Designing a nanobody against an Hsp90 ATPase activator homologue

How does a binder cover a surface that is partly oily and partly charged? Our target, a Bacteroidota protein containing an Activator of Hsp90 ATPase homologue 1/2-like C-terminal domain, poses that problem. Aromatic and methionine side chains from its strands, loops and helix lie among acidic and polar groups, which are costly to bury without partners. Every structure and binding outcome here is computed, and none is measured.

The target's sequence is: MITVQSTINASIDKVWEFWTQPEHIKNWSFASAEWHTPYAENDLRAGGKFKSTMAAKDGSMSFDFGGEYTLVENHKAIEYVLDDGRKVEITFTETPDGVEIIQSFDPETQNSEEMQQGGWNAILDNFKSYVEQN

The starting nanobody is: QVQLQESGGGLVQPGGSLRLSCAASGDFSRVYSIGWYRQSPGKQRELVATIFFMRPAGHVYSVKGRFTISRENAKNAWYLQMNSLKPEDTGVYYCHAGAGAGGDSWGQGTQVTVSS

A model of the two together, with the target as the first chain:
Amino acid sequence: MITVQSTINASIDKVWEFWTQPEHIKNWSFASAEWHTPYAENDLRAGGKFKSTMAAKDGSMSFDFGGEYTLVENHKAIEYVLDDGRKVEITFTETPDGVEIIQSFDPETQNSEEMQQGGWNAILDNFKSYVEQN
Amino acid sequence: QVQLQESGGGLVQPGGSLRLSCAASGDFSRVYSIGWYRQSPGKQRELVATIFFMRPAGHVYSVKGRFTISRENAKNAWYLQMNSLKPEDTGVYYCHAGAGAGGDSWGQGTQVTVSS
Repeated sequence: MITVQSTINASIDKVWEFWTQPEHIKNWSFASAEWHTPYAENDLRAGGKFKSTMAAKDGSMSFDFGGEYTLVENHKAIEYVLDDGRKVEITFTETPDGVEIIQSFDPETQNSEEMQQGGWNAILDNFKSYVEQN
Repeated sequence: QVQLQESGGGLVQPGGSLRLSCAASGDFSRVYSIGWYRQSPGKQRELVATIFFMRPAGHVYSVKGRFTISRENAKNAWYLQMNSLKPEDTGVYYCHAGAGAGGDSWGQGTQVTVSS
């Protein structure tokens, strides 16, 4: 598995709400100069499904990012399987410096592991910025 | 920051082909996508093709199946193979690297002209 991590300067209650609620997910998932997330849904329970729609701001393209949860432990852990079968594991740990998020995922074979780690880090950085600014 | 430089543009007849190259250098640790955009005269810049790094593998956008994006993992380079070119494909083509909070990177552009 490849691991990315960040420490968020916010309470566990805020971090969990912003990670899991669709209204917040739309603001940090694929938020960039050229891309946005116009739609998100999240059935946060074991066996529940989630989906986000990422779209180019010029309107030319969209695609979905989704999966099914296998474990949800409130304020502690989330595990899911992506639509392509890759596993993702997320832990949330309260520390003196804030909430430490550790996210581990199965790699795919088309892109280098370095590029995959970079891409997952970029979205986690978006989350950190969004939470800390709101 | 990522620095990007396009090459391979030029003049081509309708029905012809071109292969654009993007040479890249710098820090890819926060790049989530690579791709190509184009700007035709009098129009806004538009997405042509992209590869994403953090979602299901193989998600690639290509214009009507005529254009194919590819990359070479051993080099910091990606390509746009353009087949069956039409006059409407005329424009400036930009390579692009998408980054989260760190902002996007763009090349300077390469001109593609499709005319008889």

Numbering runs sequentially along each chain, with no antibody scheme. All changes are in the binder, and each candidate is built from and compared with the best design so far.

Is it worth putting phenylalanine in place of Tyr32 and glutamate in place of Asp104? Result: probably not; binding is predicted to fall sharply. In CDR1, Tyr32 lies against the target's Phe30, Gly119 and Ala122 and hydrogen-bonds to its Ser32. Phenylalanine lacks the hydroxyl, while glutamate in CDR3 keeps a negative charge near the target's Glu34. The candidate has no reliable modelled placement, so neither change can be singled out.

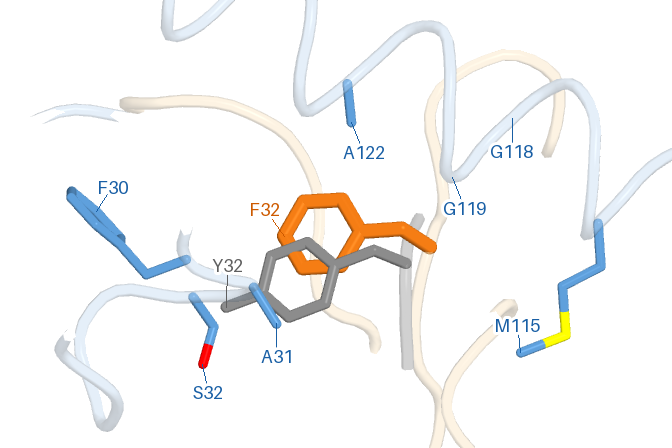
Phenylalanine in place of Tyr32 near the target's Phe30, Ser32 and Ala122, with the old side chain gray, the new one orange and target residues blue. In every panel, a dashed line is a polar contact in that particular model; some don't hold up in repeat predictions, and the text doesn't count them.

How should we rate proline in place of Ser29 with alanine in place of Arg30? Result: most likely very harmful to predicted binding. Ser29 only grazes the target's helix, but Arg30 rests on that helix and forms a salt bridge with its Asp125. Alanine cannot make the bridge, and proline may constrain CDR1. The binder's position again becomes uncertain, so both explanations are tentative.

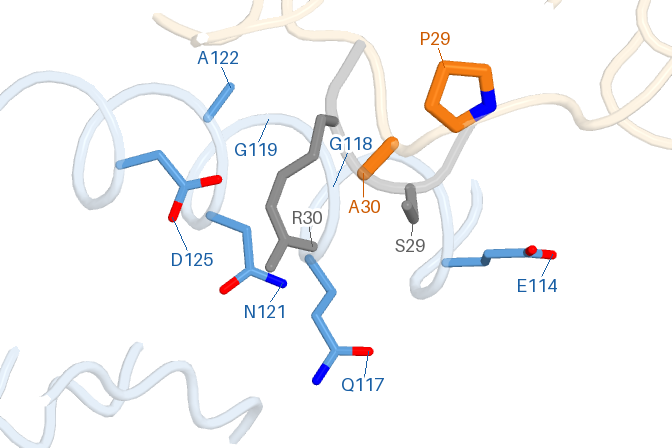
Proline in place of Ser29 and alanine in place of Arg30, laid onto the earlier design's pose near the target's Asn121, Ala122 and Asp125.

If the binder carried tyrosine in place of both Ser29 and Arg30, would it bind more strongly? Result: no, it is predicted to weaken. The rings meet the target's Asn121 and Ala122, but the salt bridge goes, as do backbone hydrogen bonds to the target's Arg86 and Asn126. Aromatic contact seems a poor exchange for these polar links.

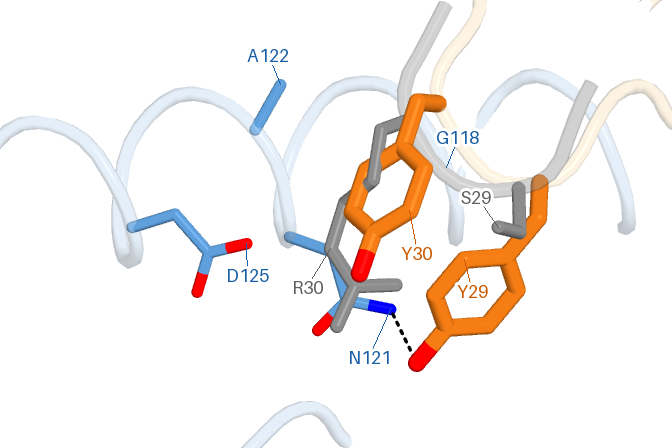
Tyrosine in place of Ser29 and Arg30, beside the target's Gly118, Asn121, Ala122 and Asp125.

Up, down or flat for threonine in place of Ala57 with leucine in place of Gly102? Result: predicted binding is flat. Ala57, in CDR2, touches the target's Glu108 and Gln110, whereas threonine holds no lasting contact. Neither does position 102 in CDR3, before or after. The binder's Pro56 picks up the target's Glu108, perhaps compensating. We keep the starting design.

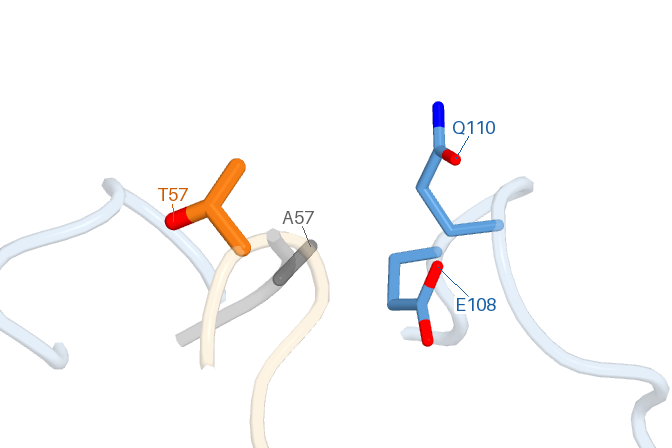
Threonine in place of Ala57, with the target's Glu108 and Gln110.

Will methionine in place of Arg30 and leucine in place of Tyr32 let the binder engage more strongly? Result: no, far less strongly, by prediction. Together they remove the groups that bond to the target's Asp125 and Ser32, and no dependable arrangement of the complex emerges. Every candidate lacking Arg30 has suffered, which suggests its charge matters, though it is never changed alone.

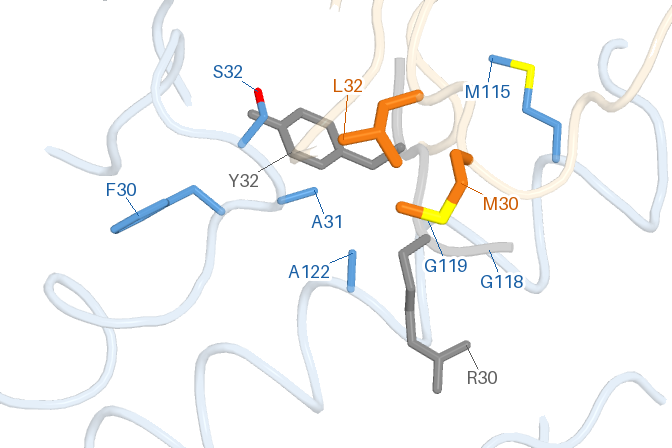
Methionine in place of Arg30 and leucine in place of Tyr32, with the target's Phe30, Ser32 and Ala122.

Is tryptophan in place of Met54, with valine in place of Ala101, worth having? Result: probably yes; a gain in binding is predicted. The binder's Met54, in CDR2, sits among the target's Phe30, Gly119, Trp120 and Ile123. Tryptophan keeps these neighbours and reaches the target's Ser29 and Phe65, plausibly filling a hydrophobic pocket more fully. Valine lies against the target's Asp125 and Asn126, where alanine made a backbone hydrogen bond to the latter. The credit belongs to the pair, and both are carried forward.

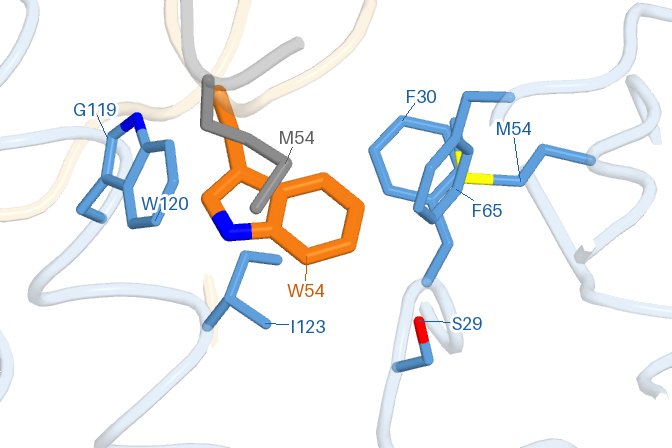
Tryptophan in place of the binder's Met54, among the target's Phe30, Phe65, Trp120 and Ile123.

What rating suits glutamate in place of Phe53 with glutamine in place of Arg55? Result: harmful to predicted binding, most likely. Glutamine preserves arginine's hydrogen bonds to the target's Tyr80 and Arg86 and adds contact with its Leu82. Glutamate keeps phenylalanine's neighbours, the target's Asn111 and Met115, and even hydrogen-bonds to the former, but brings negative charge close to the target's Glu108. That repulsion may account for the loss.

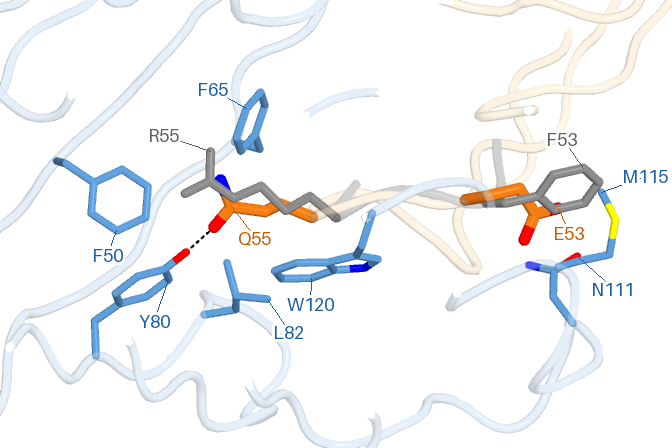
Glutamate in place of Phe53 and glutamine in place of Arg55, with the target's Tyr80, Leu82, Asn111 and Met115.

Would binding strengthen with methionine in place of Arg55? Result: yes, it is predicted to. Arginine lies against the target's Phe65 and Trp120 and hydrogen-bonds to its Tyr80. Methionine gives up that bond, settles against the target's Phe63 and Phe65, and keeps the backbone hydrogen bond to its Arg86. A flexible, uncharged chain probably suits these aromatic surroundings better than a partly buried charge. This single change joins the best design so far.

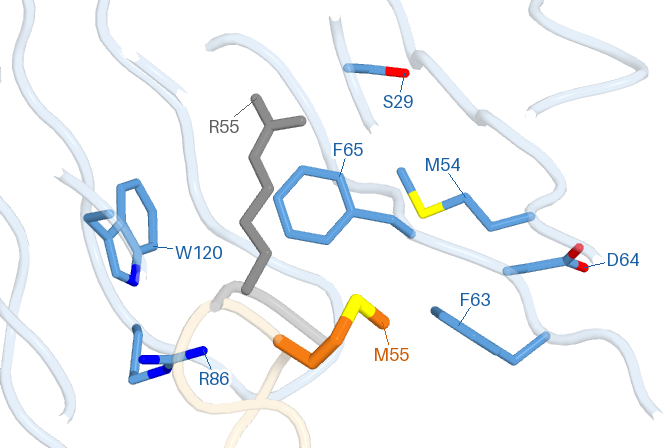
Methionine in place of Arg55, near the target's Phe63, Phe65, Arg86 and Trp120.

Does binding go up, down or stay flat with phenylalanine in place of Trp54 and leucine in place of Gly102? Result: down, in the prediction. The smaller ring still meets the target's Phe30, Met54, Trp120 and Ile123, but loses its Phe63, Phe65 and Gly119. Leucine again stays clear of the target, so an underfilled pocket is the likelier cause.

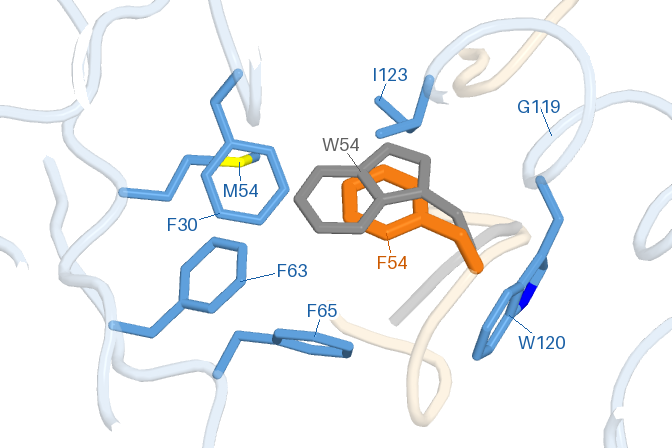
Phenylalanine in place of Trp54, among the target's Phe30, Phe63, Phe65 and Trp120.

Will leucine in place of Met55 and lysine in place of Ala57 tighten the interaction? Result: no, weaker binding is expected. Leucine reproduces methionine's contacts. Lysine touches the target's Asp84 without forming a salt bridge, and alanine's backbone hydrogen bond to that residue disappears. Farther off, framework contacts with the target's Gln110 and Met115 lapse. Either change could be responsible.

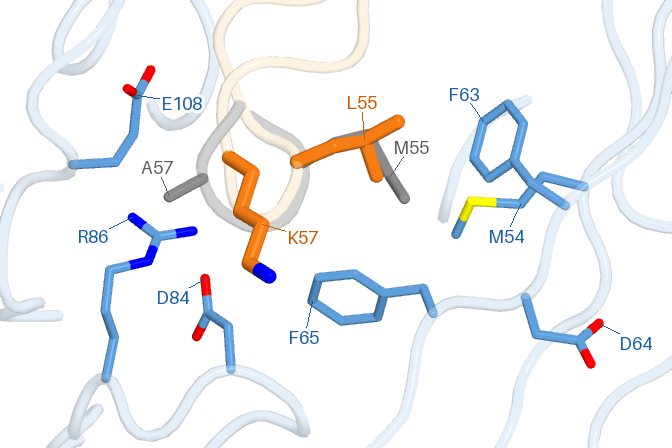
Leucine in place of Met55 and lysine in place of Ala57, with the target's Phe63, Phe65 and Asp84.

Is there value in alanine in place of Val31 with tyrosine in place of Trp54? Result: probably not; binding is predicted to fall. Alanine retains valine's backbone hydrogen bond to the target's Gly119. Tyrosine loses the target's Met54, Phe63 and Phe65, along with the backbone hydrogen bond to its Trp120. As with phenylalanine, a single ring seems too small, though alanine may contribute.

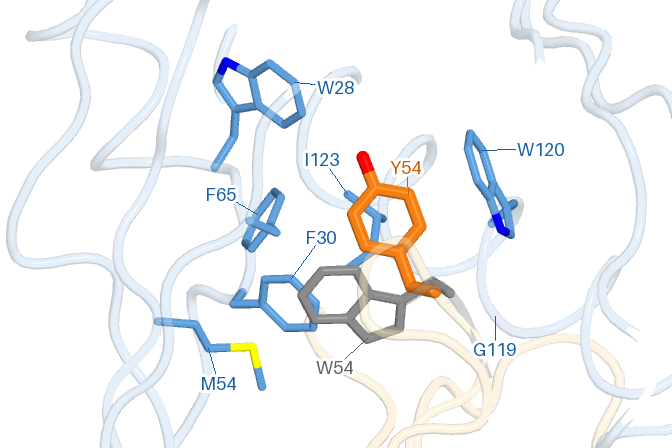
Tyrosine in place of Trp54, among the target's Phe30, Met54, Phe65 and Trp120.

How does threonine in place of Ser29 rate? Result: most likely harmful to predicted binding. Both residues merely brush the target's Gly118 and Asn121, so the contacts do not explain the loss.

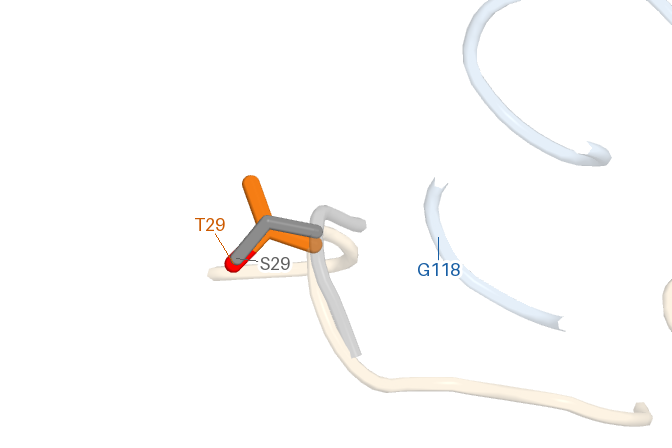
Threonine in place of Ser29, beside the target's Gly118.

With histidine in place of Val31, would binding get stronger? Result: no, it is expected to weaken. The backbone hydrogen bond to the target's Gly119 survives, and the binder's Arg30 gains a hydrogen bond to the target's Asn121, but framework Trp78 loses the target's Met115. A larger, polar ring may fit poorly so near the helix.

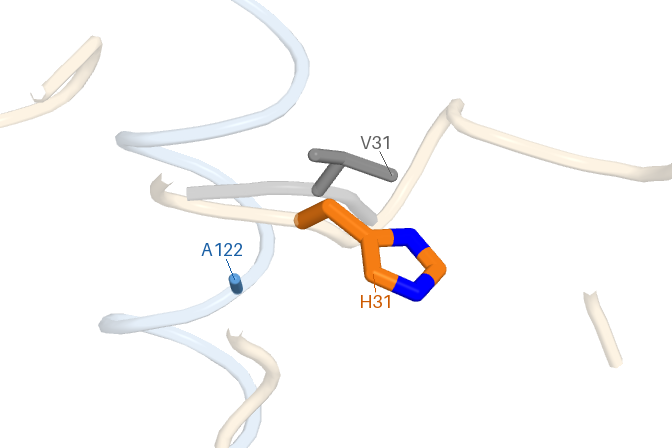
Histidine in place of Val31, beside the target's Ala122.

Up, down or flat for alanine in place of Tyr32 with leucine in place of Gly102? Result: predicted binding goes up. Tyrosine, by now without its hydrogen bond, lies against the target's Phe30, Gly119 and Ala122; alanine touches the target's Ala31 instead. The binder's Arg30 regains the target's Ala122, and its Val31 meets the target's Met115, although its Phe52 and Trp54 lose the target's Phe30.

Removing the ring may let the loops reseat. Phenylalanine and leucine at position 32 fared badly, but they are bulkier and came with other changes in the starting design. Leu102 still has no persistent contact, yet an indirect role remains possible. Both changes are carried forward.

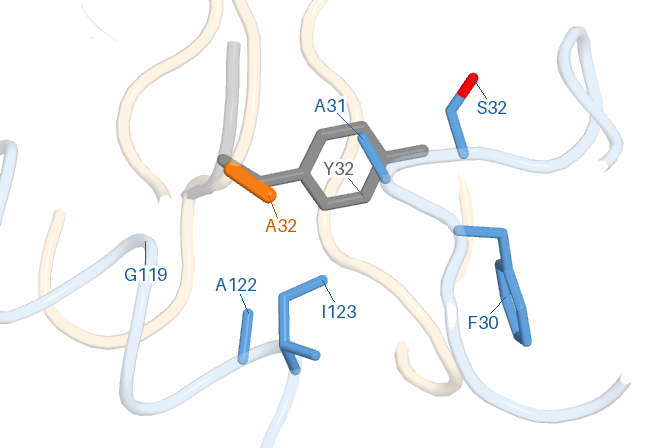
Alanine in place of Tyr32, near the target's Phe30, Ala31 and Ala122.

Will glycine in place of Ser29 give a firmer hold? Result: no, predicted binding is about as strong. Like serine, glycine only skims the target's Gly118 and Asn121, suggesting that the hydroxyl contributes little. Serine stays.

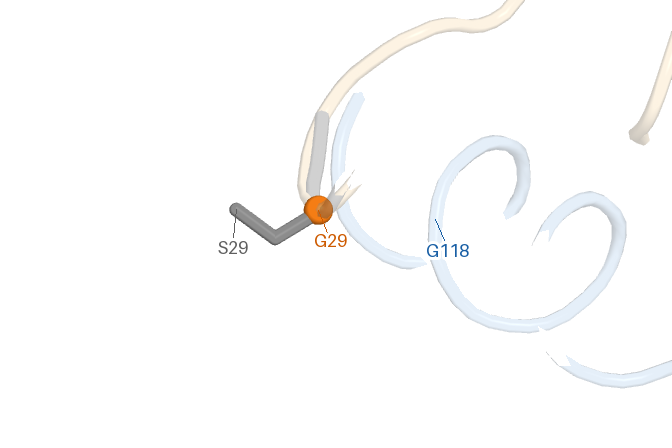
Glycine in place of Ser29, beside the target's Gly118.

Is it worth putting leucine in place of Ile51 and tryptophan in place of Phe53? Result: probably not; a drop in binding is predicted. Position 51 remains marginal to the interface. Tryptophan leaves phenylalanine's partners, the target's Asn111 and Met115, for its Ala31, Met54, Gly119, Trp120 and Ile123. Much of that is the pocket used by the binder's Trp54, so the rings may compete. The binder's Phe52 also loses its backbone hydrogen bond to the target's Asn111.

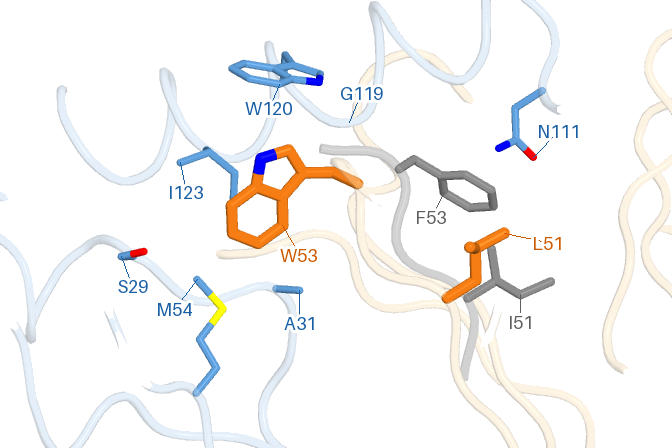
Leucine in place of Ile51 and tryptophan in place of Phe53, with the target's Asn111, Trp120 and Ile123.

The best design overall carries Ala32, Trp54, Met55, Val101 and Leu102. It is predicted to bind far better than the start, with a confidently modelled interface.

Its sequence is: QVQLQESGGGLVQPGGSLRLSCAASGDFSRVASIGWYRQSPGKQRELVATIFFWMPAGHVYSVKGRFTISRENAKNAWYLQMNSLKPEDTGVYYCHAGAGVLGDSWGQGTQVTVSS

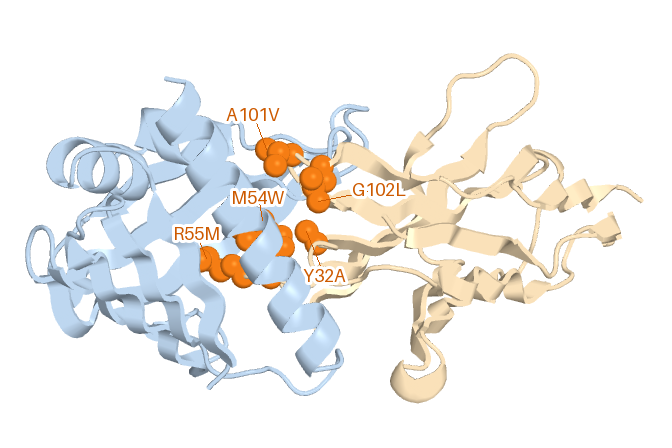
The final complex, with the target pale blue, the binder pale orange and side chains that differ from the start as orange spheres.

So what does this target want? The predictions favor a hydrophobic CDR2: tryptophan at 54 against the target's Phe65, Trp120 and Ile123, methionine at 55 among the target's aromatic residues, and phenylalanines retained at 52 and 53. In CDR1 they favor a small residue at 29, arginine at 30 facing the target's Asp125, valine at 31 and, in this setting, alanine at 32. Val101 adds contact with the target's helix, though its own benefit is not isolated.

They argue against smaller rings at 54, acid or extra bulk at 53, charge at 55, threonine at 29, histidine at 31 and giving up the salt bridge from 30. Only the lessons on methionine at 55, the residues at 29 and histidine at 31 rest on single changes; the others are inferences from pairs.